The starting design is a 67-residue helical minibinder, modelled with its first helix lying against a mostly helical patch of the spore protease YyaC.

Target sequence: MDFINIEDKTCYYNFYKSFSKHFNELYDYSSDVIIICIGTDRSTGDSLGPIIGYKLKPLLSSKINLYGTLSEPVHAKNINKILNIIYKEYKHPFIIAIDACLGSLKHVGHISIGKGGIKPGAGVSKDLPVVGNMFVTGIVNISGFMEFMLLQNTRLNTVMKMADIITNGMCKALDNIKFSFKERAFD

Starting binder: NNRGLSDDEAREVRSFIHDLIRFQFRGLTADQINRILDQLNREYSLREVLERVGDELIRLVRRVLGI

The two are predicted to dock like this:
Amino acid sequence: MDFINIEDKTCYYNFYKSFSKHFNELYDYSSDVIIICIGTDRSTGDSLGPIIGYKLKPLLSSKINLYGTLSEPVHAKNINKILNIIYKEYKHPFIIAIDACLGSLKHVGHISIGKGGIKPGAGVSKDLPVVGNMFVTGIVNISGFMEFMLLQNTRLNTVMKMADIITNGMCKALDNIKFSFKERAFD
Amino acid sequence: NNRGLSDDEAREVRSFIHDLIRFQFRGLTADQINRILDQLNREYSLREVLERVGDELIRLVRRVLGI
Repeated sequence: MDFINIEDKTCYYNFYKSFSKHFNELYDYSSDVIIICIGTDRSTGDSLGPIIGYKLKPLLSSKINLYGTLSEPVHAKNINKILNIIYKEYKHPFIIAIDACLGSLKHVGHISIGKGGIKPGAGVSKDLPVVGNMFVTGIVNISGFMEFMLLQNTRLNTVMKMADIITNGMCKALDNIKFSFKERAFD
Repeated sequence: NNRGLSDDEAREVRSFIHDLIRFQFRGLTADQINRILDQLNREYSLREVLERVGDELIRLVRRVLGI
């Protein structure tokens, strides 16, 4: 698990390098790449996923399938339906889950990247599925008492910067999926 | 201008910045983007350009393009 501080001068490149490393280690180059951006625009903190989906969808190759935008969000009430659709349509989905989270004070303003899935929306039903083979989370505020109010009090500037960093790094890293296979075949 | 980067690092950093410009300025050819990077690299090292990725990179590219 890596943490990227959005205040680092090279944070865009740091994110790109960390995401690329995890993706290249985990992706088997035979799976369909699926991105699930989790969240809603009901609070600033919870809007990170949908904003990333909005920014990322027009930049991605048509080979990459994205769920969760501002107009069509993925959230607690529909995540099971979306996952059922994905597993019907794709035999071998490789799912990258994107969400906002709350964390320790030292990690506020960090982007976290790691192996495995995440549970959507910590303040919602505990029967929600674990989503993803790989995750990217923005730690948008401190965790603690009255987490819904903390999500409401999250600065939009922080969310927008995280969204820019994540969008740019993922777009670059995923742009060359087909060339990675060709490159390996001819070495 | 590659101050502080190995040859391999400089190539990867240049490729990263190239594609960020491509994503944000949809309509530039690869040759146009390379010329922009060459002009930026006359004033700034690749590391200095990398540190300006985000809002400042857009301003730098617009200045080179005259827009």

On binder helix 1, F16 nestles among target Y12, Y13, Y16 and K172, while V13, L20 and F23 extend the packing. Binder E12 pairs with target K17 and hydrogen-bonds to target Y13, binder S15 and D19 engage target K172, and binder R22 pairs with target D175. From helix 3 and the following loop, L50, E51 and V53 cover target K9, T10, Y12 and Y13.

The structures, and every call on whether binding goes up, down or stays put, are computed rather than measured. Each mutant is built on and compared with the incumbent, the best design so far.

## Mutant 1: E12F/V13Y

Carrying E12F/V13Y, the complex is predicted to be far less stable than with the starting design. Phenylalanine cannot reproduce binder E12's salt bridge to target K17 or its hydrogen bond to target Y13, and tyrosine adds bulk where binder V13 rests on that same target ring. No reliable placement emerges, and either substitution could be responsible.

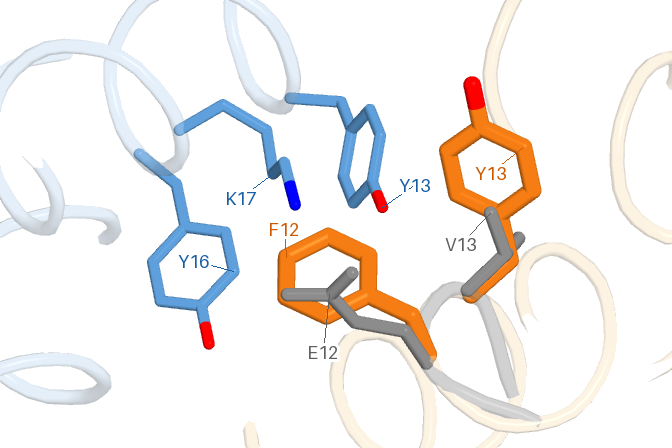
E12F/V13Y overlaid on the earlier pose near target Y13, Y16 and K17, with old side chains gray, new ones orange and target residues blue. Here and below, any dashes link polar atoms that lie close in one sampled model; the text goes by what most predictions agree on, which may be fewer bonds.

## Mutant 2: V13L/R26P

If V13L/R26P goes ahead, the incumbent is expected to remain much the better binder. Binder V13 leans on target Y13, while loop residue R26 only grazes target P58 and L59. Leucine might crowd the tyrosine, or proline might distort the loop, but the mutant's docking is too uncertain to tell.

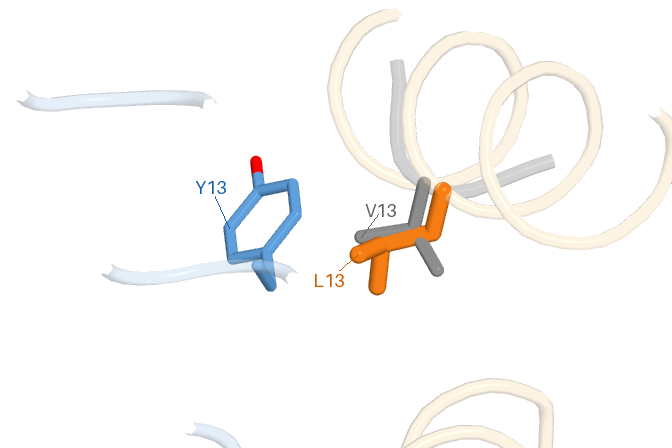
V13L beside target Y13.

## Mutant 3: R3G/F23Y

The complex bearing R3G/F23Y is predicted to be tighter than the incumbent's. Binder Y23 keeps phenylalanine's packing against target C171 and K172, adds N168, and hydrogen-bonds to the K172 backbone. Binder position 3 makes no lasting contact either way, so tyrosine is the visible explanation, though the pair doesn't isolate it. Both substitutions carry forward.

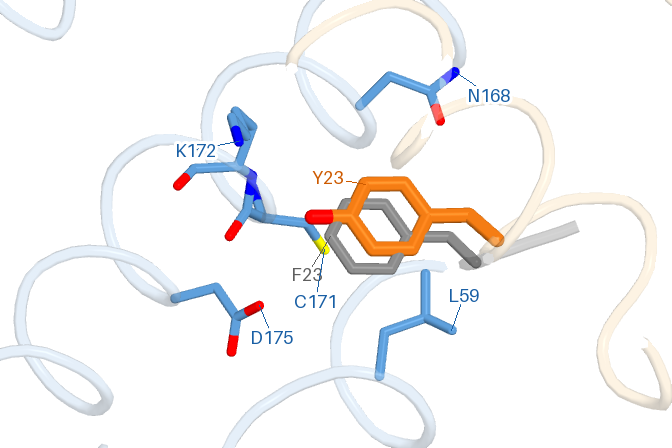
F23Y among target L59, N168, C171, K172 and D175.

## Mutant 4: E12W

After E12W, the binder is modelled as holding the target far more loosely than the incumbent does. The glutamate's links to target Y13 and K17 give way to no clear binding mode. Since this is a lone substitution, it suggests that a large ring cannot stand in for the carboxylate.

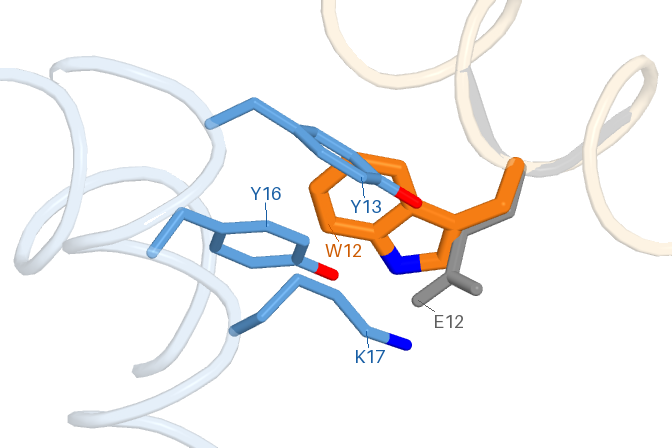
E12W superimposed on the earlier pose, with target Y13, Y16 and K17.

## Mutant 5: F16P

So here's the deal with F16P: predicted binding is far worse. Binder F16 contacts three target tyrosines and K172, whereas the mutant finds no convincing seat. Proline removes the ring and also a backbone hydrogen bond within helix 1, so both packing and helix shape probably suffer.

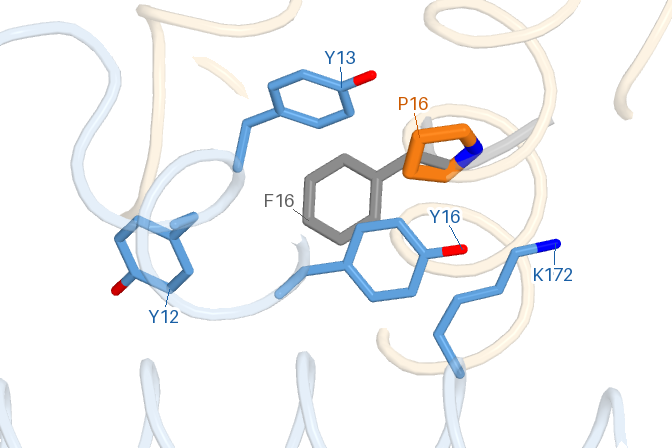
F16P laid onto the earlier pose, with target Y12, Y13, Y16 and K172.

## Mutant 6: E12L

If the binder undergoes E12L, its complex is expected to form far less readily. Leucine merely brushes target Y13, with no hydrogen bond to it and no salt bridge to target K17. Because leucine suits helices and is close to glutamate in size, the missing polar chemistry is a likelier cause than crowding.

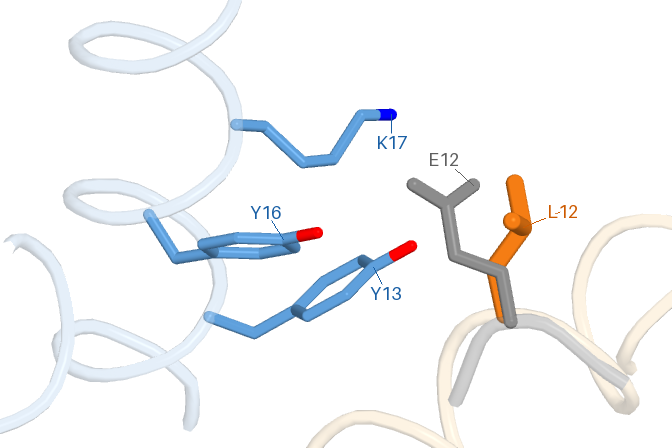
E12L next to target Y13, Y16 and K17.

## Mutant 7: F16L/D55N

With F16L/D55N, the modelled complex appears far less stable than the incumbent's. Binder D55, on helix 4, hardly reaches target K161, while F16 is central to the interface. Losing the flat ring among the target tyrosines is the natural suspect, but the mutant has no dependable pose and D55N isn't tested alone.

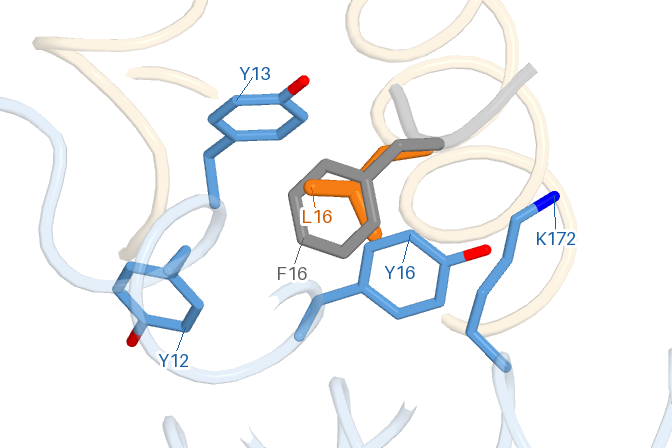
F16L among target Y12, Y13, Y16 and K172.

## Mutant 8: R26L/V49L

If R26L/V49L goes ahead, the prediction is that the incumbent will be outperformed. Binder R26 rests on target L59 in the incumbent, and leucine only skims it. Position 49 on binder helix 3 has no persistent target contact before or after, and binder Y23 loses its packing on target K172. These contacts don't explain the gain. Both substitutions are kept.

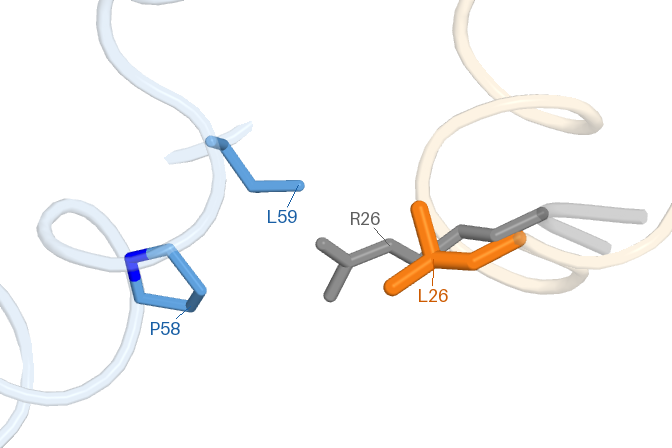
R26L near target P58 and L59.

## Mutant 9: E12W/S15D

The complex bearing E12W/S15D is computed to be far looser than the incumbent's. Binder E12 now engages target Y16 as well as Y13 and K17, and binder S15 hydrogen-bonds to target K172. The mutant cannot be placed reliably. Aspartate could in principle pair with that lysine, but it evidently doesn't rescue E12W.

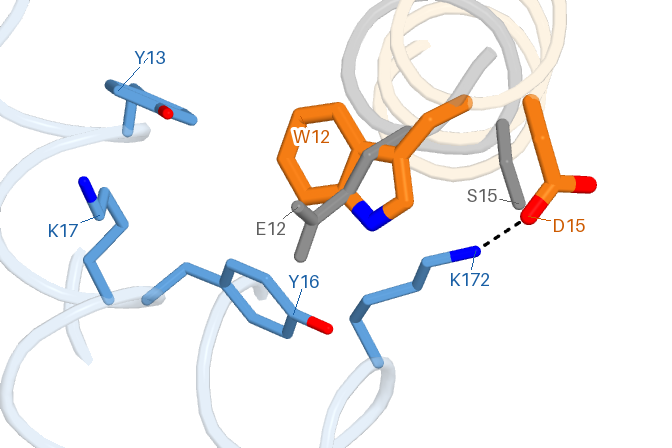
E12W/S15D with target Y13, Y16, K17 and K172.

## Mutant 10: E12K/Y23Q

After E12K/Y23Q, the predicted grip on the target is much weaker than the incumbent's. Lysine puts a positive charge where glutamate paired with target K17. Glutamine removes a ring that lies against target L59, N168 and C171 and hydrogen-bonds to D175 and the K172 backbone. Both could hurt, and no trustworthy pose remains.

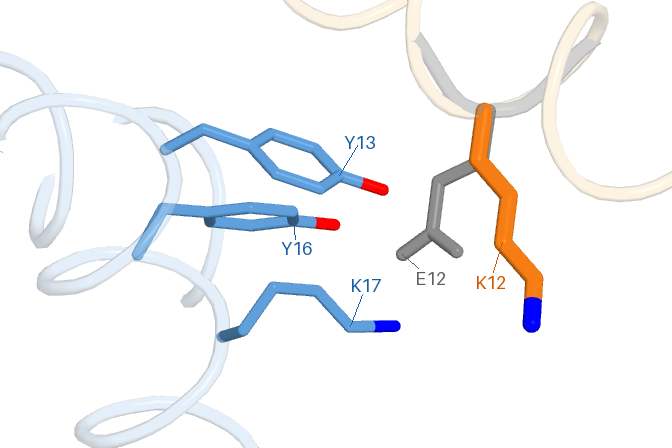
E12K overlaid on the earlier pose, with target Y13, Y16 and K17.

## Mutant 11: Y23Q

Here's the deal with Y23Q alone: it is predicted to bind far worse. Even with binder E12 intact, the docking becomes uncertain. Glutamine can form hydrogen bonds, so what it lacks is probably the ring's reach and broad surface against target N168 and C171.

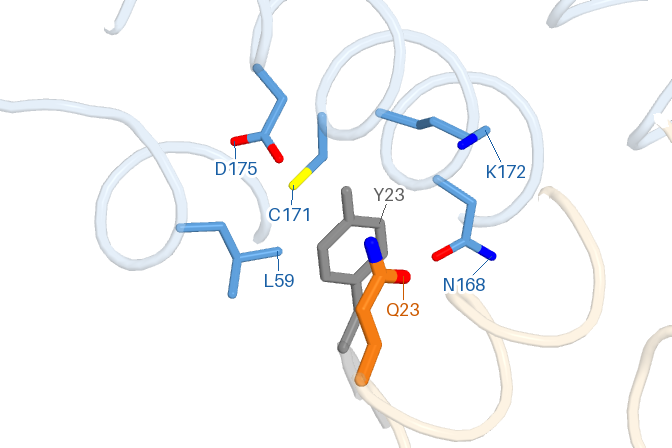
Y23Q beside target L59, N168, C171, K172 and D175.

## Mutant 12: G54I

If the binder takes on G54I, the complex is expected to form much less readily. Binder G54 sits in a loop, just touching target Y12, and the mutant has no well-defined placement. A branched side chain may not fit there, or the loop may need backbone angles that favor glycine.

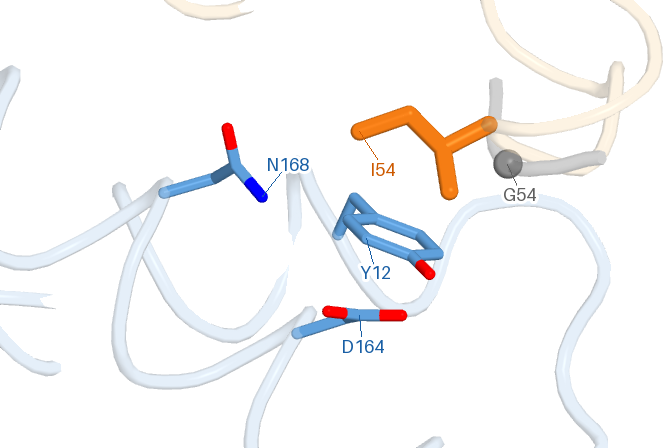
G54I near target Y12, D164 and N168.

## Mutant 13: D19W

Carrying D19W, the computed complex looks far less stable than the incumbent's. Binder D19 lies against target K172 and forms a salt bridge with it, although the like-charged target D175 is close by. Tryptophan would relieve that repulsion, yet yields no credible pose. The lost ion pair, the added bulk or both presumably matter more.

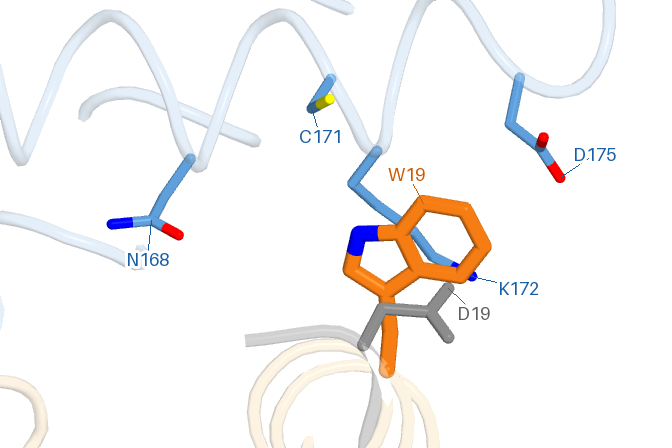
D19W with target N168, C171, K172 and D175.

## Mutant 14: L20F

With L20F in place, the incumbent is predicted to be outperformed. Binder L20 contacts only target N168, whereas phenylalanine also reaches target Y12. Nearby, packing on target K172 shifts from binder F16 to binder Y23. The larger ring plausibly fills the space between Y12 and N168 better, and L20F carries forward.

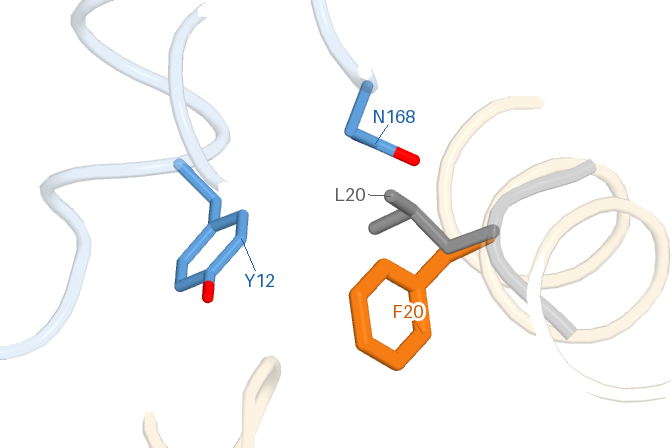
L20F with target Y12 and N168.

## Mutant 15: Y23F

The complex bearing Y23F is predicted to be about as tight as the incumbent's. Phenylalanine still rests on target C171 and K172 but gives up the N168 contact and both hydrogen bonds. In this background the hydroxyl seems dispensable, which cautions against crediting it for the R3G/F23Y gain. The incumbent keeps Y23.

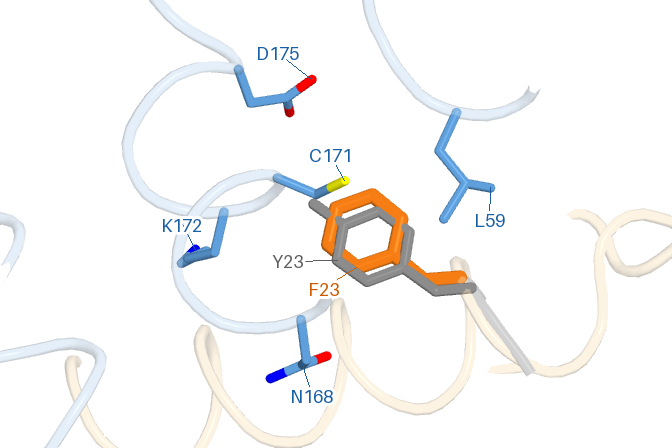
Y23F among target L59, N168, C171, K172 and D175.

## Mutant 16: Y23R

After Y23R, the binder is expected to hold on more loosely than the incumbent. Arginine retains packing on target C171 and K172, hydrogen-bonds to the side chain and backbone of N168, and forms a salt bridge with D175. That looks generous on paper, but ordering and desolvating a flexible, charged side chain may cost more than those bonds return.

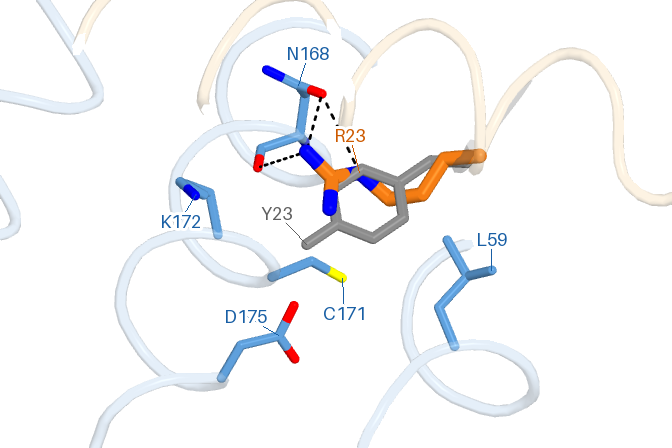
Y23R beside target L59, N168, C171, K172 and D175.

## Mutant 17: E12W/F16Q

The deal with E12W/F16Q is that modelled binding is far worse. The binder loses both its polar anchor on target Y13 and K17 and its ring among target Y12, Y13 and Y16, leaving no clear docking. E12W is already very damaging alone, so the share due to F16Q is unknown.

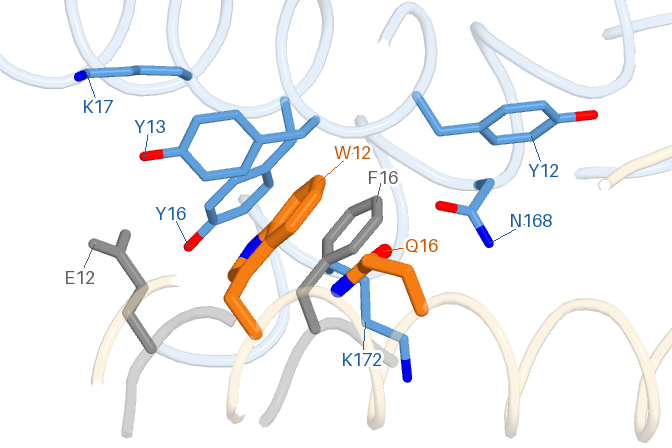
E12W/F16Q with target Y12, Y13, Y16, K17, N168 and K172.

## Mutant 18: Y23R/E51F

If the binder undergoes Y23R/E51F, its complex is predicted to form far less readily. Besides losing the ring at position 23, it swaps the helix 3 glutamate lying against target K9 for a bulky hydrophobe, and no reliable pose results. The drop exceeds that for Y23R alone, suggesting that E51F adds a penalty in this pairing.

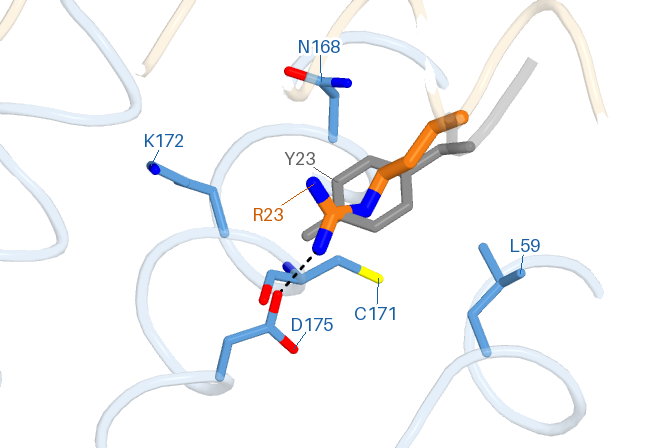
Y23R from the double mutant, with target L59, N168, C171, K172 and D175.

## The best design and what the target wants

The best design is mutant 14, which carries R3G/L20F/F23Y/R26L/V49L. It is predicted to bind far better than the start, with a confidently modelled interface.

Final binder: NNGGLSDDEAREVRSFIHDFIRYQFLGLTADQINRILDQLNREYSLRELLERVGDELIRLVRRVLGI

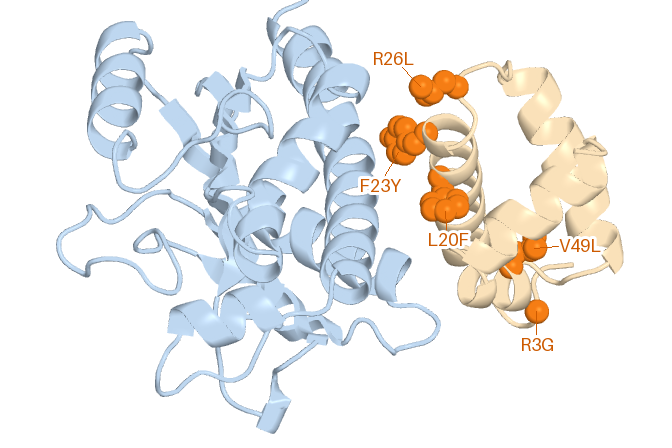
The whole final complex, with the target pale blue, the binder pale orange and side chains that differ from the start as orange spheres.

The predictions favor an aromatic stripe along binder helix 1: F16 among the target tyrosines, F20 spanning target Y12 and N168, and tyrosine or phenylalanine at 23 against target C171 and K172. Alongside it they favor acidic residues facing the target lysines, with binder E12 on K17 and D19 on K172. Binder V13, S15, R22, L26, L50, E51 and V53 complete the interface, though none is tested alone.

The substitutions to avoid, by these predictions, are hydrophobic replacements for binder E12, tryptophan at 19, proline at 16 (and probably other losses of that ring), flexible polar side chains at 23, and bulk at G54. Extra ring surface appears to pay where it extends existing nonpolar packing, and to cost heavily where it displaces a salt bridge.